# Side-chain swaps in an antibody Fv against a Parcubacteria DNA-binding protein

The target was a DNA-binding protein from the Parcubacteria group: MAEINNVAAVLATKTVKGGGRTYFFDLRESKKGNKYVQVTESRRGQDGQNIRNTLFLFPDHAQEFQSALNEIIEQV

The starting Fv, numbered sequentially along each chain: VH: QVQLVQSGAEVKKPGASVKVSCKASGYTFTKYAIVWVRQAPGQGLEWMGDLDIKKEKRFYSENFKGRVTMTRDTSTSTVYMELSSLRSEDTAVYYCARENLYLNYFDHWGQGTLVTVSS VL: DIQMTQSPSSLSASVGDRVTITCQASQDISEYLSWYQQKPGKAPKLLIYYTDQLADGVPSRFSGSGSGQDYTLTISSLQPEDFATYYCLQNYRKEGTFGQGTKLEIK

Modelled complex:
Amino acid sequence: MAEINNVAAVLATKTVKGGGRTYFFDLRESKKGNKYVQVTESRRGQDGQNIRNTLFLFPDHAQEFQSALNEIIEQV
Amino acid sequence: QVQLVQSGAEVKKPGASVKVSCKASGYTFTKYAIVWVRQAPGQGLEWMGDLDIKKEKRFYSENFKGRVTMTRDTSTSTVYMELSSLRSEDTAVYYCARENLYLNYFDHWGQGTLVTVSS
Amino acid sequence: DIQMTQSPSSLSASVGDRVTITCQASQDISEYLSWYQQKPGKAPKLLIYYTDQLADGVPSRFSGSGSGQDYTLTISSLQPEDFATYYCLQNYRKEGTFGQGTKLEIK
């Protein structure tokens, strides 16, 4: 898909819901077409406010991160 | 250690061109972009343009369109910024900086190069 | 292009004060906003990237927040070494744009 004027930042998303939390896994594209993954945890705080925590998975280490997570999940 | 070392100060006449170099070391040159930012005396920072080293994709500020050219030499890990048709208003310190390819911030800066344009 | 309006243009404060500097973009910049500190005669130094991510080696008294068009840098307890000029940068699309700067003076 051709990028038009660098307006699209999120190319795809997957959502996981559970336990009062929503996790967003976004494939994002920087202004020069470099892709990365952003993971956002969203939950509702005590005062009803939206609480977000964000981390970034860049191409250099994204596969290593995935492998580490899989290994630890196997022990759950 | 990440270092960006720029070429020395330049004095130019109006109408001339200047080419400032920025030599990178201490990191994988092709995994980043390089940005050029200038600062006129007593003034704020002005974004000029950036260059993705691997893709060779460029954006320039409209304020400089047609006057600024950015190139790189991967064999020497060096980026060049050339500004043509110089005016007295182009007198400034010119900085290069390393730009993150994903989140677009500038984490390491060169020492700056003073370019003085006077008749 | 995207205009950045930074305020205030200058500010005087005492050691220990909470200081707030704001930047407003002319359009949504999707949190692609970073903050830089510059002391006289030196290159700028990165403080915060992507709105609220603290750069390595930057003291935790610095924090960022915002979304859409409105962004804020906060210094929770001002120290003498924080005397500097502060700039925001949007770098969302094509051209980047700096705010005009905020000169922070210690009383």

Every structure and every verdict on binding here came from computation, not experiment.

## Trial 1

Light Y32W was superior to the starting design by the score and became the reference, the running best on which further swaps were made. In CDR-L1, the tyrosine had hydrogen-bonded to target Y36, whereas the tryptophan lay against target R28 and Y36. The broader ring may have repaid the lost bond, although light R93 also lost contact with target V7.

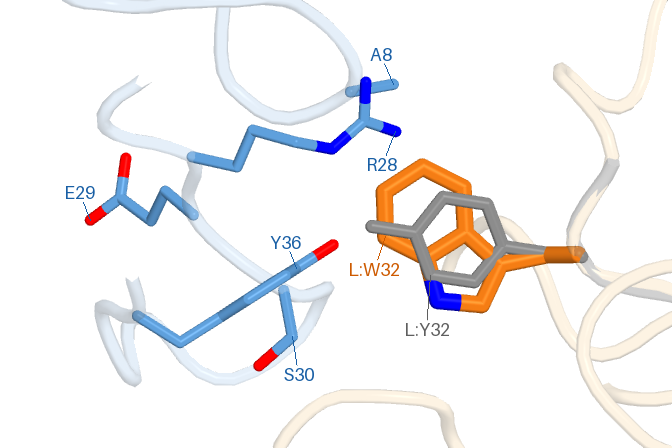
Light Y32W, old side chain gray and new orange, with target residues including R28 and Y36 in blue. Here and below, any dashes link polar atoms that lie close in one sampled model; the description keeps to bonds found in a majority of the models.

## Trial 2

Heavy A33D, heavy N100E and light R93A together proved superior, and all were kept. Heavy D33 formed a salt bridge to target K32, where alanine had made no lasting contact. Light R93 had only grazed target A8 and K31, while A93 hydrogen-bonded to that lysine through its backbone. Heavy position 100 still just brushed target F58. Each swap made the binder more negative, which plausibly suited the target's adjacent lysines, but none was tested alone.

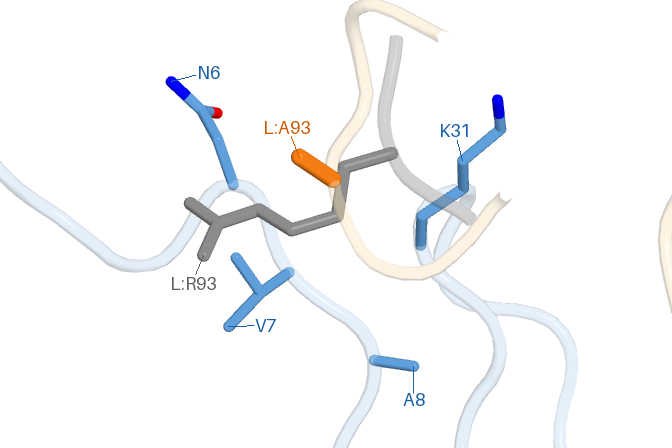
Light R93A with target N6, V7, A8 and K31.

## Trial 3

Combining heavy D50N, heavy Y102P and light E31K gave a far inferior score, and the complex could not be modelled reliably. In the reference, heavy D50 had paired with target K32, light E31 with target R52, and heavy Y102 had rested on target N34, K35, Y36, F58 and P59. Losing either acid or that broad aromatic contact could have been responsible.

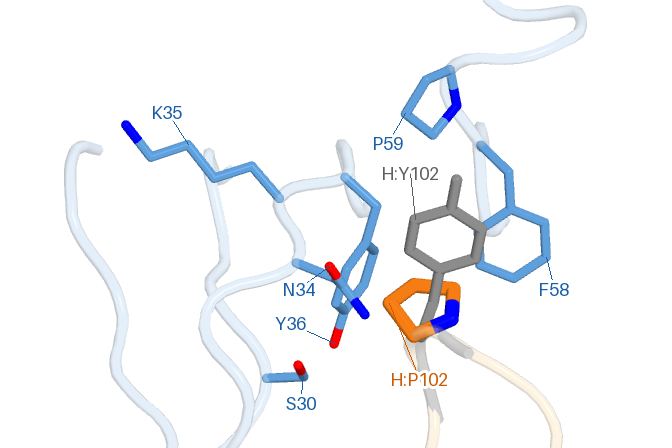
Heavy Y102P laid onto the earlier design's pose, with target N34, Y36, F58 and P59.

## Trial 4

Heavy E99N, light E31Q and light K94T were far inferior to the reference. The amides gave up the salt bridges from heavy 99 to target K32 and from light 31 to target R52. Light T94 kept a backbone bond to target K31 and found the backbone of target I4, so the lost charge pairs seemed the likelier cause.

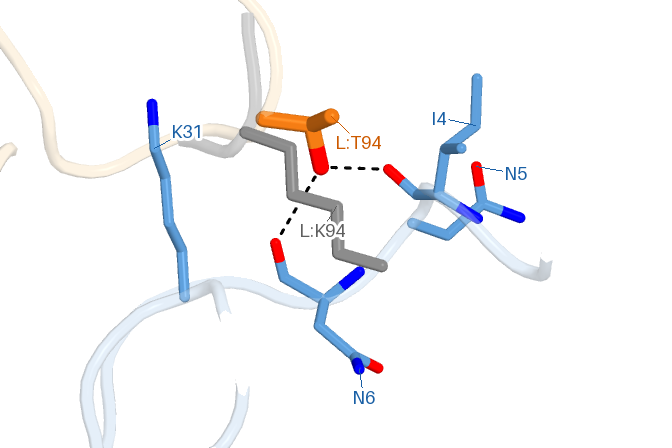
Light K94T with target I4, N6 and K31.

## Trial 5

By the score, heavy N104G was inferior. This CDR-H3 asparagine had leaned against target K31, and glycine left nothing in its place. Light K94 also stopped packing against that lysine. A new salt bridge from heavy D50 to target K31 apparently did not compensate for the lost packing, or perhaps for a looser loop.

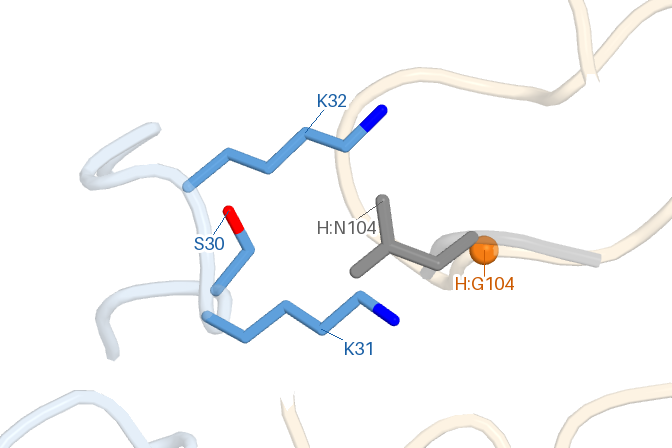
Heavy N104G with target S30, K31 and K32.

## Trial 6

The variant carrying heavy D50S, L51N and N104R scored as far inferior, with no trustworthy placement on the target. It removed an acid paired with target K32 and put a positive charge where heavy N104 had touched target K31, both plausibly unfavorable. Heavy L51 had hardly reached the target.

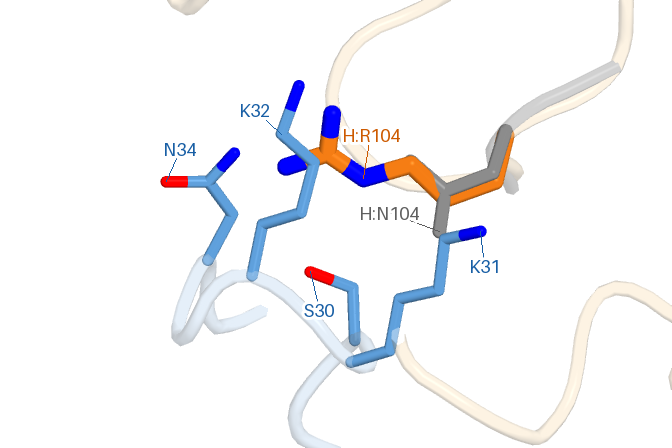
Heavy N104R laid onto the earlier design's pose, with target K31 and K32.

## Trial 7

Heavy E99D came out inferior. The shorter CDR-H3 acid still paired with target K32, and heavy D50 gained a bridge to target K31, but heavy N104 lost its contact with that lysine. With charge unchanged, the result suggested that reach mattered too.

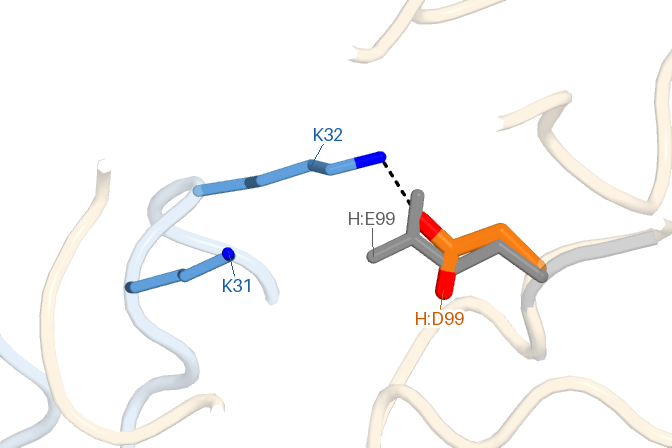
Heavy E99D with target K31 and K32.

## Trial 8

Light S30D, W32Y and N91S earned a superior score and were carried forward as the new reference. Light D30 formed a salt bridge to target R28 from a previously idle position. Light 32 traded packing against target S30 and Y36 for its original hydrogen bond to Y36, while still touching target A8. Light S91 gave up the asparagine's hydrogen bond to target K31, which now paired with heavy E99, and light Y50 bonded to target Q38.

The new charge pairs may have driven the gain, so this did not show that tyrosine beat tryptophan.

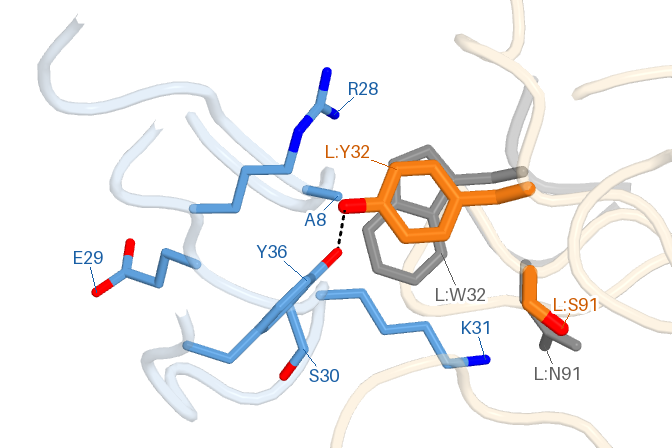
Light W32Y and N91S with target A8, R28, K31 and Y36.

## Trial 9

With heavy D33G, light S91N and light Y92W, the design was inferior by the score. Light N91 regained its bond to target K31, and light W92 kept the tyrosine's contacts with target V7 and A8 while adding a bond to the A8 backbone. However, glycine erased the bridge from heavy 33 to target K32, and heavy E99 lost both target lysines. That disruption probably outweighed the added contacts.

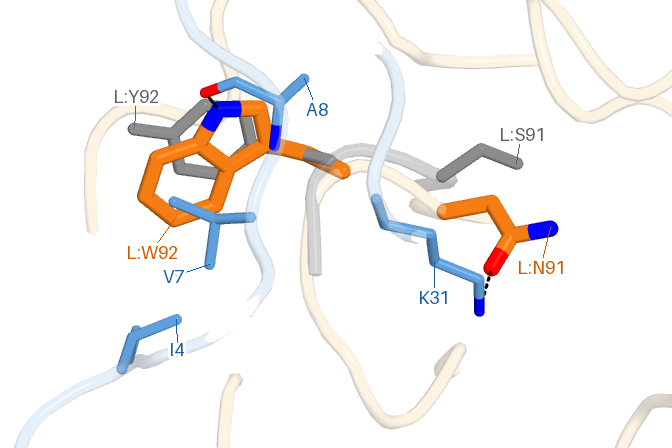
Light Y92W and S91N with target V7, A8 and K31.

## Trial 10

Heavy L101I scored about level with the reference and was not kept. Both residues bonded to target N34 through the main chain, which may explain the tolerance, although heavy L103 slipped off target F58.

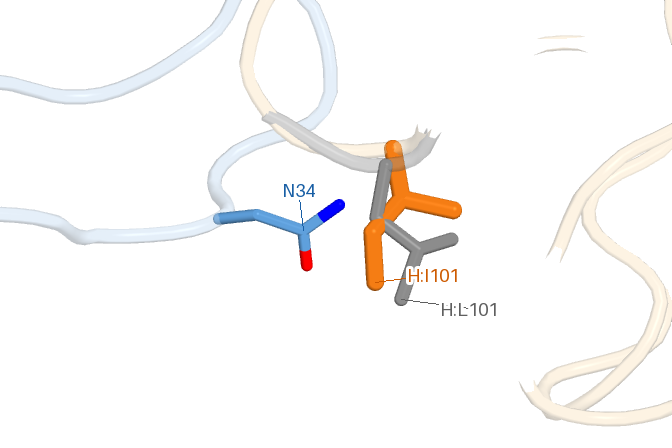
Heavy L101I with target N34.

## Trial 11

Heavy D50L, heavy L103S and light D30N produced a far inferior design whose binding mode could not be predicted with confidence. The swaps removed acids facing target K32 and R28, along with a leucine that had nestled against target Y36, F56 and F58. Serine would be expected to cover that aromatic patch poorly, but its share of the loss was unknown.

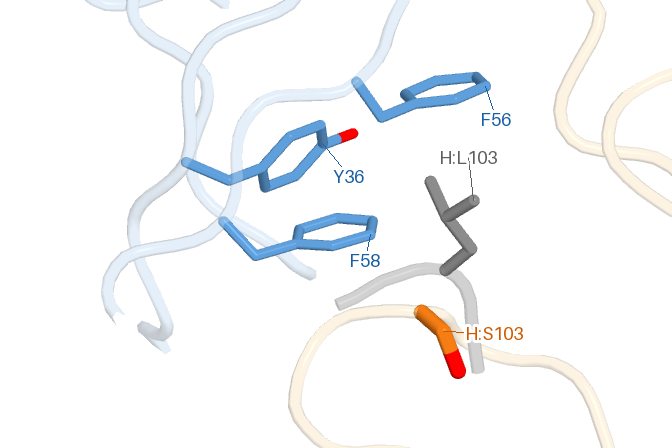
Heavy L103S laid onto the earlier design's pose, with target Y36, F56 and F58.

## Trial 12

Heavy E56G, heavy L101I and light K94L left the score essentially unchanged, and the reference stood. Heavy 56 had no persistent contact either way, and heavy 101 kept its backbone bond. Light L94 lost the lysine's salt bridge to target E3 but packed against target I4 and preserved the main-chain bonds to target N6 and K31. The charge there appeared dispensable.

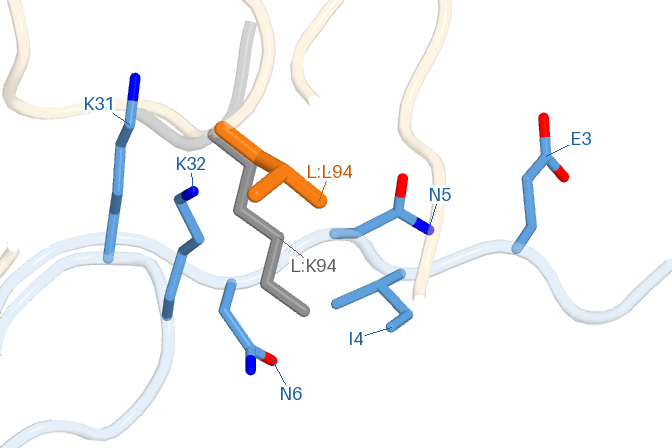
Light K94L with target E3, I4, N6 and K31.

## Trial 13

Together, heavy D50T, light S91G and light G96W were far inferior by the score, and no dependable complex emerged. Heavy 50 again lost the charge that had engaged target K32. Both light positions had only skimmed target K31, and a bulky tryptophan in place of glycine may have crowded that spot.

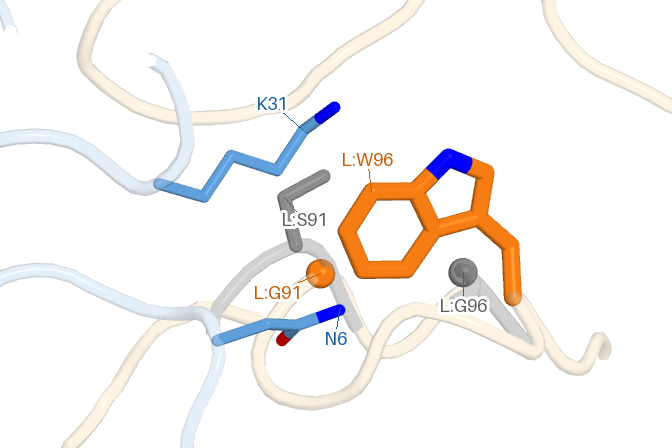
Light G96W and S91G with target N6 and K31.

## Trial 14

Light Y32D was inferior to the reference. Aspartate lost the hydrogen bond to target Y36 and scarcely reached target A8, while heavy E99 let go of target K31. Despite the basic target R28 nearby, this position seemed to need a ring more than a charge.

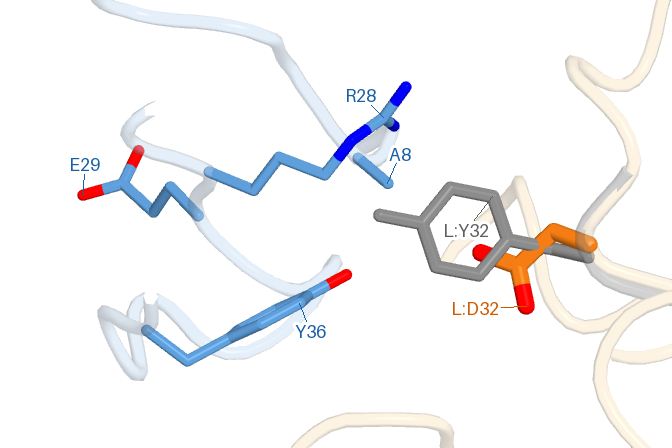
Light Y32D with target A8, R28 and Y36.

## Trial 15

The score for heavy D52G, light Y32A and light K94S was inferior. Light A32 lost the ring's contacts with target A8 and Y36. Light Y50 also parted from target Q38, and heavy E99 from target K31. Light S94 kept its main-chain bonds but not the bridge to target E3, and heavy 52 remained marginal. The missing ring was a likely contributor, given trial 14.

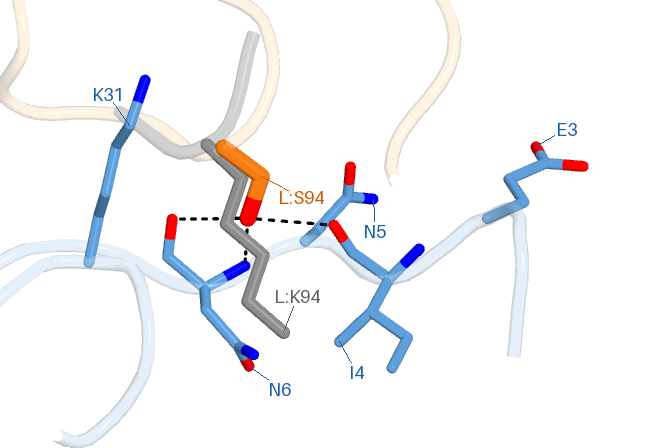
Light K94S with target E3, I4, N6 and K31.

## Trial 16

Heavy L51V roughly tied with the reference and was not adopted. Either side chain at this CDR-H2 position made only glancing contact with target K32, and a new hydrogen bond from heavy K55 to target N34 brought no evident benefit.

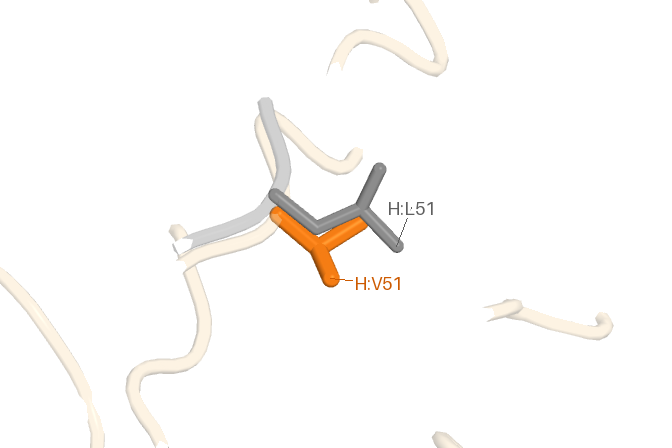
Heavy L51V, with no target residue close enough to be drawn.

## What the predictions favored

The best design was the reference from trial 8, far superior to the start by the score and with a confidently predicted interface. It carried heavy A33D and N100E and light S30D, N91S and R93A, with light 32 back at tyrosine.

Its sequence: VH: QVQLVQSGAEVKKPGASVKVSCKASGYTFTKYDIVWVRQAPGQGLEWMGDLDIKKEKRFYSENFKGRVTMTRDTSTSTVYMELSSLRSEDTAVYYCAREELYLNYFDHWGQGTLVTVSS VL: DIQMTQSPSSLSASVGDRVTITCQASQDIDEYLSWYQQKPGKAPKLLIYYTDQLADGVPSRFSGSGSGQDYTLTISSLQPEDFATYYCLQSYAKEGTFGQGTKLEIK

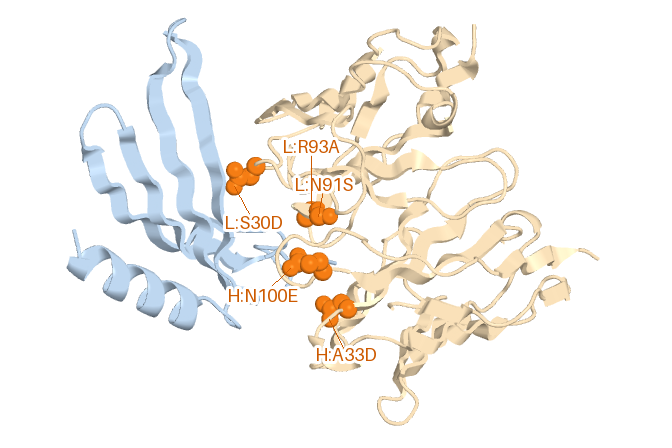
The final complex, target pale blue and binder pale orange, with side chains that differ from the start as orange spheres.

The predictions favored acids facing the target's basic residues. Heavy D33, D50 and E99 surrounded target K32, with E99 also reaching target K31, and glutamate outscored aspartate at heavy 99. Light D30 and E31 paired with target R28 and R52, respectively.

They also favored an aromatic ring at light 32, beside target Y36, and asparagine over glycine at heavy 104. Heavy Y102 and L103 and light Y50 covered the patch formed by target Y36, F56 and F58, suggesting a need for bulky aromatic or aliphatic side chains, though none was swapped alone. Where the main chain made the hydrogen bonds there was some latitude, with isoleucine tolerated at heavy 101 and leucine at light 94.

The changes to avoid, by these predictions, were neutralizing the paired acids, stripping the ring from light 32, and probably adding positive charge or bulk beside target K31. Every variant that replaced heavy D50 lacked a reliable modelled complex. Each carried other swaps too, but the pattern favored keeping that aspartate.